# Reviewing a nanobody design against a Bacillaceae phosphoesterase

The target was a phosphoesterase from Bacillaceae. Its site consisted mostly of loops, which presented histidines, leucines, backbone groups and charges of both signs.

Target sequence: MKLLIVSDSHGDRSLIKTLKNSYENDVDALIHCGDSELRAVDPVLKGFHIVKGNCDLDQQFPDELLLDVQGYKIYVTHGHLFQIKSSLQNIAYRAEEFGADFVFFGHSHILGVEKIAGTLFLNPGSILLPRGGNEQTYAIIEQKEDICTVRFFNDQQEEVKSLRREFQRISKEK

Starting nanobody: DVQLQASGGGSVQAGGSLRLSCVASQNVDLFDMMGWYRQVPGSQRERVALINEDGPNYAGSVEGRFTISRDNAKNSIYLQMNNLKPEDSAVYYCRAMGYPGYWGQGTQVTVSS

Modelled complex:
Amino acid sequence: MKLLIVSDSHGDRSLIKTLKNSYENDVDALIHCGDSELRAVDPVLKGFHIVKGNCDLDQQFPDELLLDVQGYKIYVTHGHLFQIKSSLQNIAYRAEEFGADFVFFGHSHILGVEKIAGTLFLNPGSILLPRGGNEQTYAIIEQKEDICTVRFFNDQQEEVKSLRREFQRISKEK
Amino acid sequence: DVQLQASGGGSVQAGGSLRLSCVASQNVDLFDMMGWYRQVPGSQRERVALINEDGPNYAGSVEGRFTISRDNAKNSIYLQMNNLKPEDSAVYYCRAMGYPGYWGQGTQVTVSS
């Protein structure tokens, strides 16, 4: 399974279009964690699984998504409803209700990845205006049978190799 | 509630400069980021420039001509607009972005050829 995760693009259609053109045939899902500041019907968003962030005006975006990709449960939300700037506790409780294997969020513009109780939590950072001294980024997850590889790429589609992480077995437990 | 007071709009000939100011009723550090948007009648508001503690980002159409800055002591952000073009004519809105977010009332910029 291979996923592209991007977030917090704040009105920049061309960043999103470039990612779609480069990856739509190479990944199993395109995921946008919110704050696109686009219309839900914008053609550039066709093929994206996308949620509503706090800066989005279009009410047609959903607040959360539960996806099933090759049997993996993927929970997507922006994070502003779950106080993710304070802790991951609230979003983790919500994800556990769904039995999620992966949790993708944004909002803070601070990239990160960690495994908590067998669930992988990822913020891809902001492709437009990152925080925490990071580059503008998106993430690619490649889940194989035994290994989950997480890579971050900058807005020129170059891997930020120091940010690469590998995790053993993201389990489809329960 | 947070109030945002935008000012500094006006009329200028092409090639001219203007400086917009936005004063917030609370510390600008309380927001995730702040910025300037603009709107031409009949269009949606579009991003011009955003700023957070790590720096600015500009729309491609204004990059190299416009500069956003923040003065925390004055609870303000600014937009220095140089080499203005007729297509820059719009109502400019300042925005404080967070949860919740806020908009200013806007200031008109008119650039004549």

All structures and binding effects described here were computed, and none was measured at the bench. Numbering runs sequentially along each chain and follows no antibody scheme.

In the starting model, the binder's CDR2 lay along the target loop from Leu128 to Gly133, while CDR3 met target Glu37, Asn54, Cys55, His80 and Leu81. CDR1 reached target His10, Lys85 and His109, and the framework added contacts around target Asp12 and Glu37.

## Round 1: Met97Ala

In our computational screen, Met97Ala was predicted to weaken binding greatly relative to the start. Met97, in the binder's CDR3, had rested against target Cys55, and with alanine the complex could not be modelled reliably. A methyl group was probably too short to fill that space, and methionine stayed.

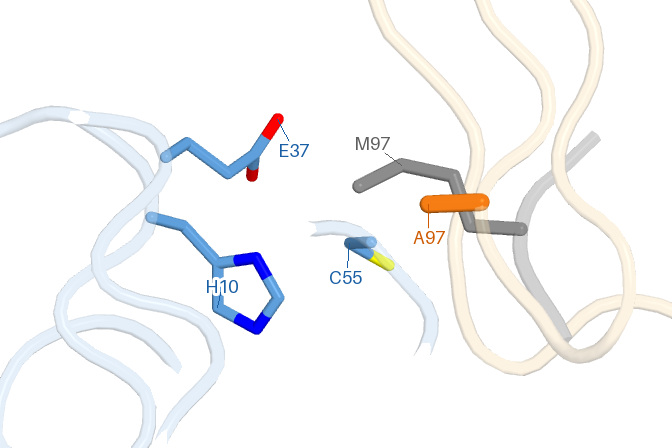
Met97Ala near target His10, Glu37 and Cys55, with the old side chain gray, the new one orange and target residues blue. The close-ups each come from a single predicted structure, whose polar contacts are dashed; a bond that most other predictions lack is treated as absent in the text.

## Round 2: Asp32Tyr, Ile51Tyr, Glu53Lys, Met97Phe

Together, Asp32Tyr, Ile51Tyr, Glu53Lys and Met97Phe rendered the modelled binder far less sticky toward the target. Binder Asp32 in CDR1 and Glu53 in CDR2 had formed salt bridges with target Lys85 and Arg131, respectively. Removing both acids may have spoiled the charge match, but no dependable structure emerged and no single mutation could be blamed. The set was dropped.

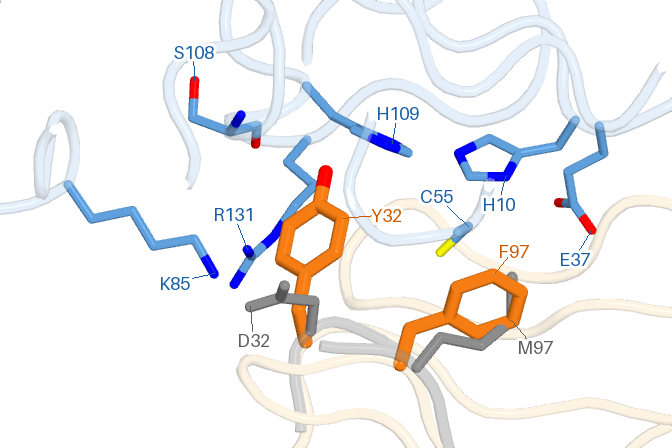
Asp32Tyr and Met97Phe, overlaid on the earlier pose, near target Cys55, Lys85 and Arg131.

## Round 3: Met97Glu

The predicted outcome of Met97Glu was a much less stable complex. Glutamate traded packing against target Cys55 for a hydrogen bond to Asn54 and a salt bridge with Lys85, while binder Met33 lost target His109. Considered alongside alanine, this suggested that the position needed nonpolar bulk more than new polar bonds. The starting design remained the running best.

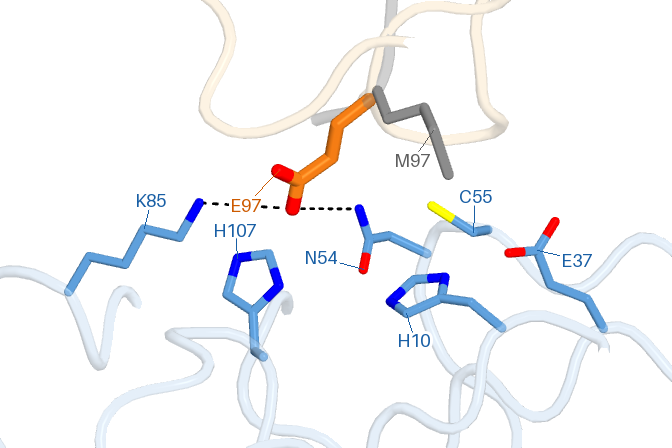
Met97Glu beside target Asn54, Cys55 and Lys85.

## Round 4: Gly98Asp

In terms of predicted binding, Gly98Asp made the binder superior to the running best. This CDR3 residue kept its backbone hydrogen bond to target Asn54. Elsewhere, binder Asp32 and Glu53 gained packing against target Arg131, and binder Met33 against target Leu129. Those gains had also accompanied Met97Glu, so they did not fully explain the result. Aspartate may have stiffened the loop or complemented nearby target Lys85. It was carried forward.

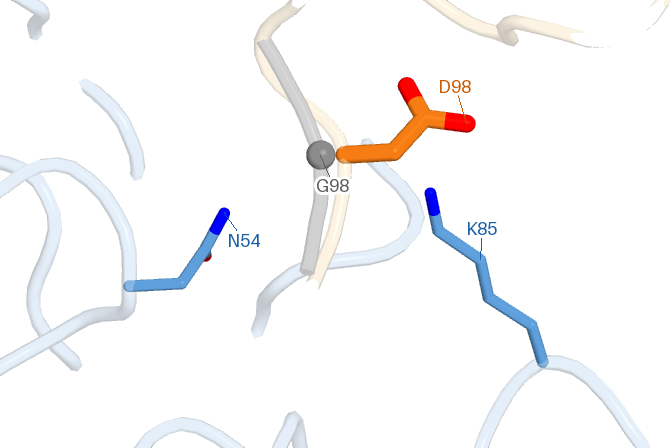
Gly98Asp with target Asn54 and Lys85.

## Round 5: Pro56Leu, Asn57Leu, Asp98Ala, Tyr99His

Following Pro56Leu, Asn57Leu, Asp98Ala and Tyr99His, computed affinity fell far below that of the running best. The binder's placement became uncertain. Its Asn57 had hydrogen-bonded to the backbone of target Leu128, which a leucine side chain cannot do, and its Tyr99 had lain against target Asn54, His80 and Leu81. Disturbing either CDR could have mattered, and none of the mutations was kept.

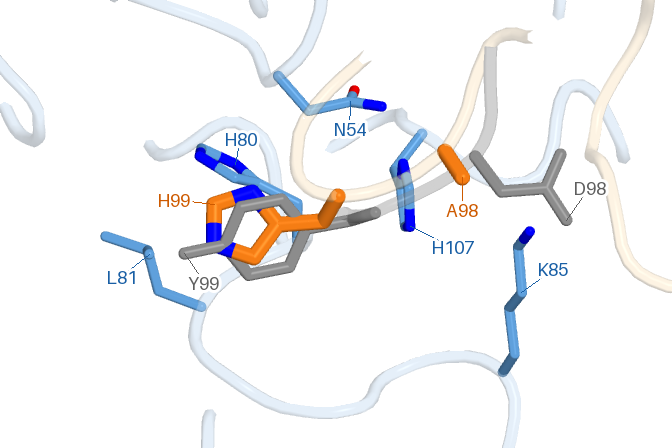
Tyr99His and Asp98Ala near target Asn54, His80, Leu81 and Lys85.

## Round 6: Gly101Leu

With Gly101Leu, the binder's affinity was expected to fall steeply. This CDR3 glycine had made no lasting target contact. Leucine reached target Cys55, but binder Asp98 lost its hydrogen bond to target Asn54, and binder Tyr99 lost target Leu81. The added bulk probably shifted the loop, and glycine was retained.

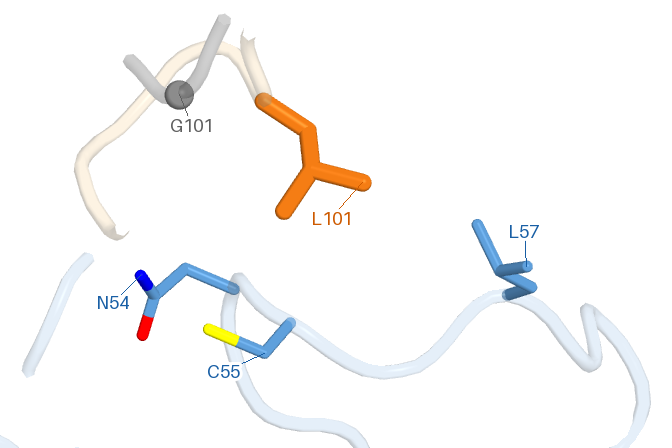
Gly101Leu beside target Asn54, Cys55 and Leu57.

## Round 7: Tyr99Asp

Tyr99Asp was predicted to weaken binding severely. The CDR3 tyrosine had spanned target Asn54, His80 and Leu81, whereas aspartate held only Asn54. Binder Asp32, Tyr37 and Arg95 also lost packing. A short, charged side chain seemed a poor cover for this partly nonpolar patch, and tyrosine stayed.

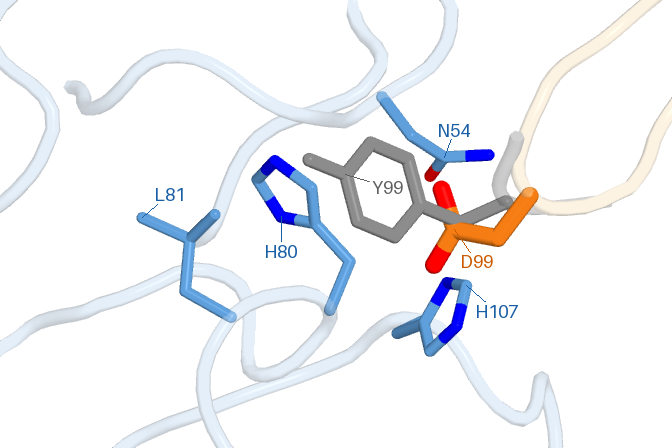
Tyr99Asp with target Asn54, His80, Leu81 and His107.

## Round 8: Leu50Pro, Asn52Phe, Arg95Ser, Tyr99Pro

Leu50Pro, Asn52Phe, Arg95Ser and Tyr99Pro left the binder much less sticky in the prediction. No trustworthy arrangement was found. Serine could not reproduce the salt bridge from binder Arg95 to target Glu37, and the prolines replaced side chains that had covered target His10, Leu129, His80 and Leu81. Proline might also have distorted the backbone, though these effects were not separable. The set was discarded.

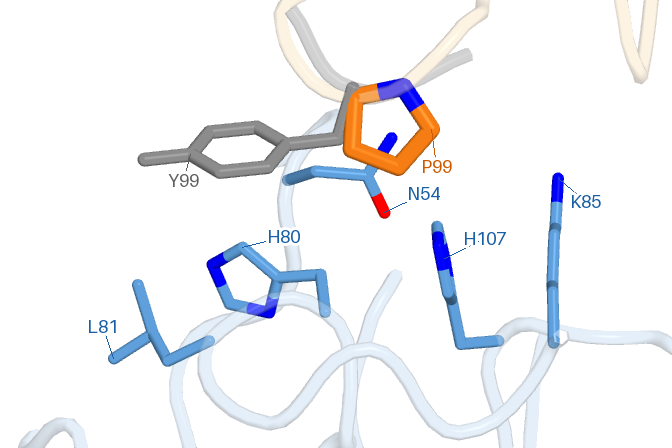
Tyr99Pro, overlaid on the earlier pose, near target Asn54, His80 and Leu81.

## Round 9: Asp54Leu

Asp54Leu strongly destabilized the modelled complex. The binder's CDR2 aspartate had packed against target Arg131 and hydrogen-bonded to the backbone of Gly132 and Gly133. Leucine only leaned on target Pro130, and a new salt bridge from binder Asp98 to target Lys85 did not compensate. The target's glycine backbone apparently favored a hydrogen-bond acceptor. The mutation was not kept.

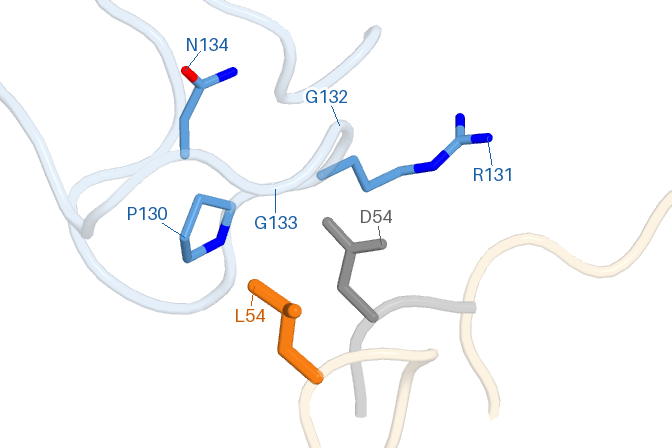
Asp54Leu beside the target loop from Pro130 to Asn134.

## Round 10: Gly55Thr

For predicted binding, Gly55Thr made the binder far inferior to the running best. The CDR2 glycine had grazed target Leu129, and threonine found no consistent partner. Binder Asn52 gained hydrogen bonds, but binder Asp54 lost its hold on target Arg131 and Gly132, and binder Leu50 lost target His10. Branching close to the backbone may have reshaped the turn. Threonine was set aside.

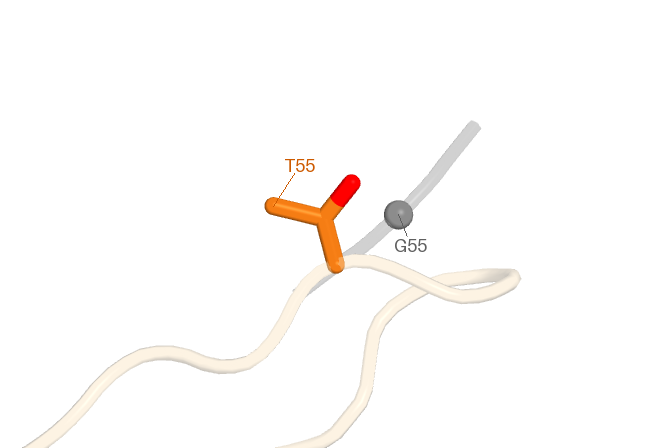
Gly55Thr, with no target residue near enough to be drawn.

## Round 11: Leu50Phe, Asn52Asp, Asp54Glu, Tyr99Phe

After Leu50Phe, Asn52Asp, Asp54Glu and Tyr99Phe, computed affinity decreased sharply against the running best. The new contacts could not be established. Binder Asn52 had hydrogen-bonded to the backbone of target Pro130, a donor role that aspartate cannot normally fill. Phenylalanine at binder position 50 might also have crowded target His10 and Leu129. Neither explanation was isolated, and the set was dropped.

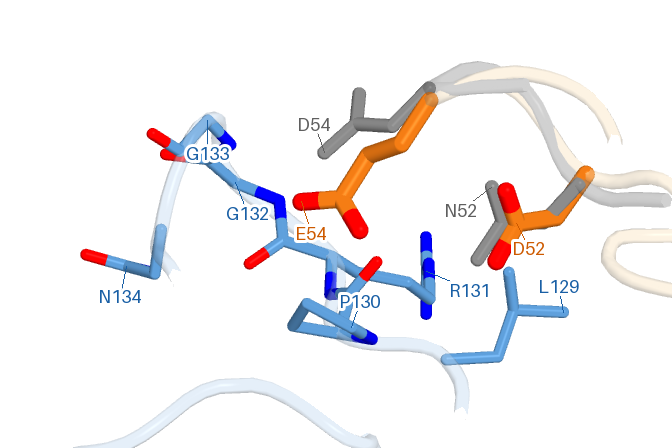
Asp54Glu and Asn52Asp, overlaid on the earlier pose, along target Leu129 to Asn134.

## Round 12: Leu50Tyr, Asn52Leu, Glu53Asp, Tyr99Phe

A binder carrying Leu50Tyr, Asn52Leu, Glu53Asp and Tyr99Phe was expected to lose much of its affinity. It also yielded no reliable complex. Like the previous set, this one enlarged binder Leu50, removed the donor facing target Pro130 and deleted the hydroxyl of binder Tyr99. Any of these shared changes could have contributed. The running best still carried only Gly98Asp.

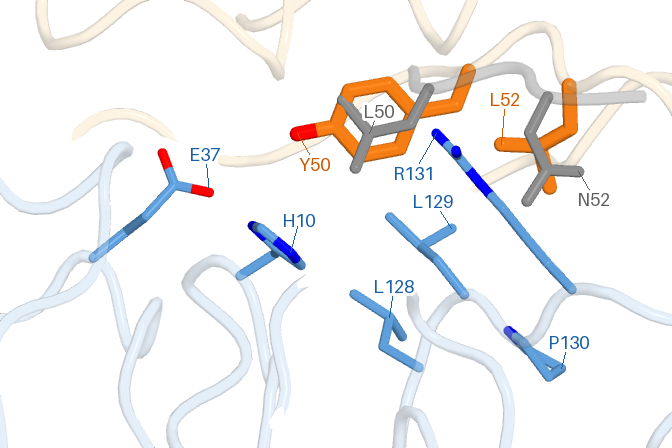
Leu50Tyr and Asn52Leu near target His10, Leu129 and Pro130.

## Round 13: Glu53Asp, Asp54Glu, Gly55Arg, Pro56Thr

In our screen, Glu53Asp, Asp54Glu, Gly55Arg and Pro56Thr were together predicted to strengthen binding. In CDR2, Glu54 preserved the hydrogen bonds to the backbone of target Gly132 and Gly133 and added packing against Gly132. Binder Arg55 reached farther than glycine had, lying against target Pro130 and hydrogen-bonding to the backbone of Asn134. Binder Asp98 gained a salt bridge with target Lys85.

In exchange, the shorter binder Asp53 gave up the salt bridge to target Arg131, and binder Asn57 lost its hydrogen bond to target Leu128. Binder Thr56, like proline, only brushed target Leu129. Wider coverage of the target loop plausibly outweighed the losses, although no mutation could be credited alone. All four were carried forward.

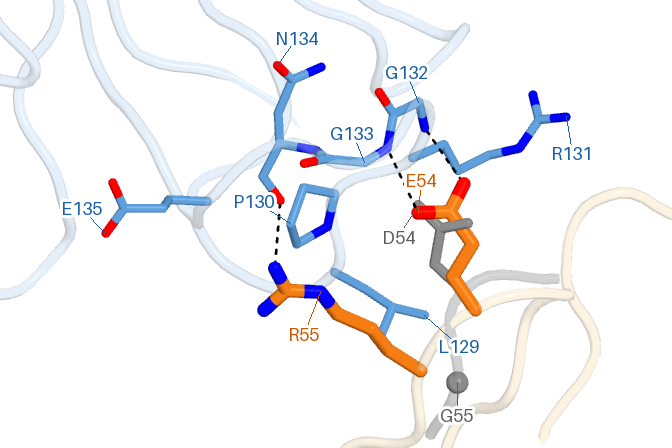
Asp54Glu and Gly55Arg along target Leu129 to Glu135.

## Round 14: Asp98Leu

Asp98Leu rendered the modelled binder far less sticky than the new running best. Aspartate had provided a backbone hydrogen bond to target Asn54 and the salt bridge with Lys85. Leucine lost both, and neighboring binder Met97 lost its own backbone bond to target Asn54. A small acid appeared to suit this polar spot better than a bulky hydrocarbon, and aspartate stayed.

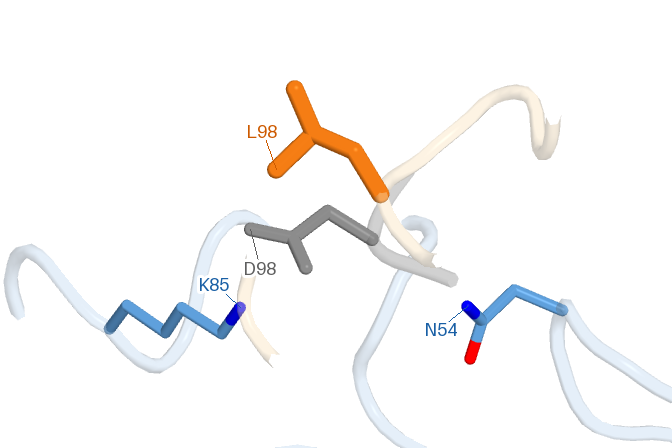
Asp98Leu with target Asn54 and Lys85.

## Round 15: Ile51Met, Asn52Ala, Asp98Pro, Tyr99Ser

The computed outcome of Ile51Met, Asn52Ala, Asp98Pro and Tyr99Ser was a greatly destabilized complex. In CDR3, Pro98 and Ser99 only skimmed the target. In CDR2, Met51 remained peripheral, while Ala52 touched target Leu129 and Arg131 but lacked the hydrogen bond to Pro130. Binder Glu54 also lost its bonds to target Gly132 and Gly133. Both loops probably contributed, and the set was rejected.

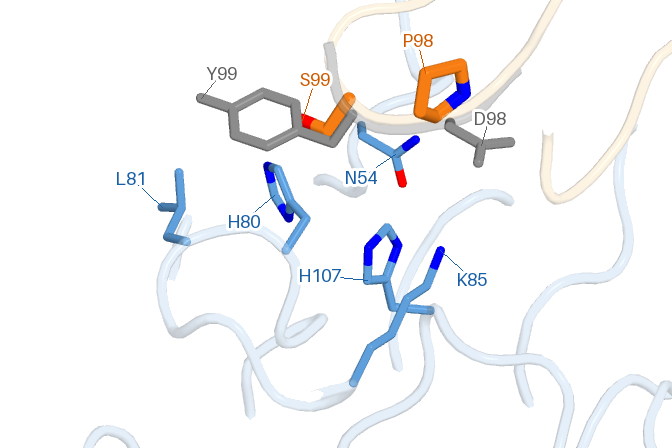
Tyr99Ser and Asp98Pro near target Asn54, His80, Leu81 and Lys85.

## Final design: Glu53Asp, Asp54Glu, Gly55Arg, Pro56Thr, Gly98Asp

The best design overall came from round 13. It was predicted to bind far better than the start, with a confidently modelled interface.

Final sequence: DVQLQASGGGSVQAGGSLRLSCVASQNVDLFDMMGWYRQVPGSQRERVALINDERTNYAGSVEGRFTISRDNAKNSIYLQMNNLKPEDSAVYYCRAMDYPGYWGQGTQVTVSS

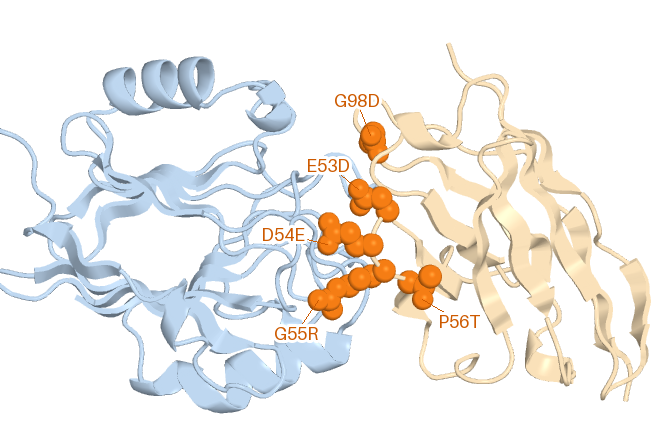
The whole final complex, with the target pale blue, the binder pale orange and side chains that differ from the start as orange spheres.

## What this target wanted from a binder

In CDR3, the predictions favored a long nonpolar Met97 against target Cys55, an acidic Asp98 near target Lys85, and an aromatic Tyr99 across target Asn54, His80 and Leu81. In CDR2, they favored side chains that bonded to the target backbone: a donor such as Asn52 for target Pro130, and an acid at position 54 for target Gly132 and Gly133. Binder Arg55 extended that reach to target Asn134, but was tested only with its neighboring mutations.

The preferred model also retained salt bridges from binder Asp32 to target Lys85, binder Arg47 to target Asp12, and binder Arg95 to target Glu37, with nonpolar binder Met33 and Leu50 against target His10. None of these binder positions was tested alone.

The predictions argued against shortening or charging binder Met97, replacing the acids at 54 or 98 with leucine, and placing threonine at 55, aspartate at 99 or leucine at 101. New contacts often came at the expense of established ones, and the favored designs kept the backbone hydrogen bonds involving target Asn54, Gly132 and Gly133 intact.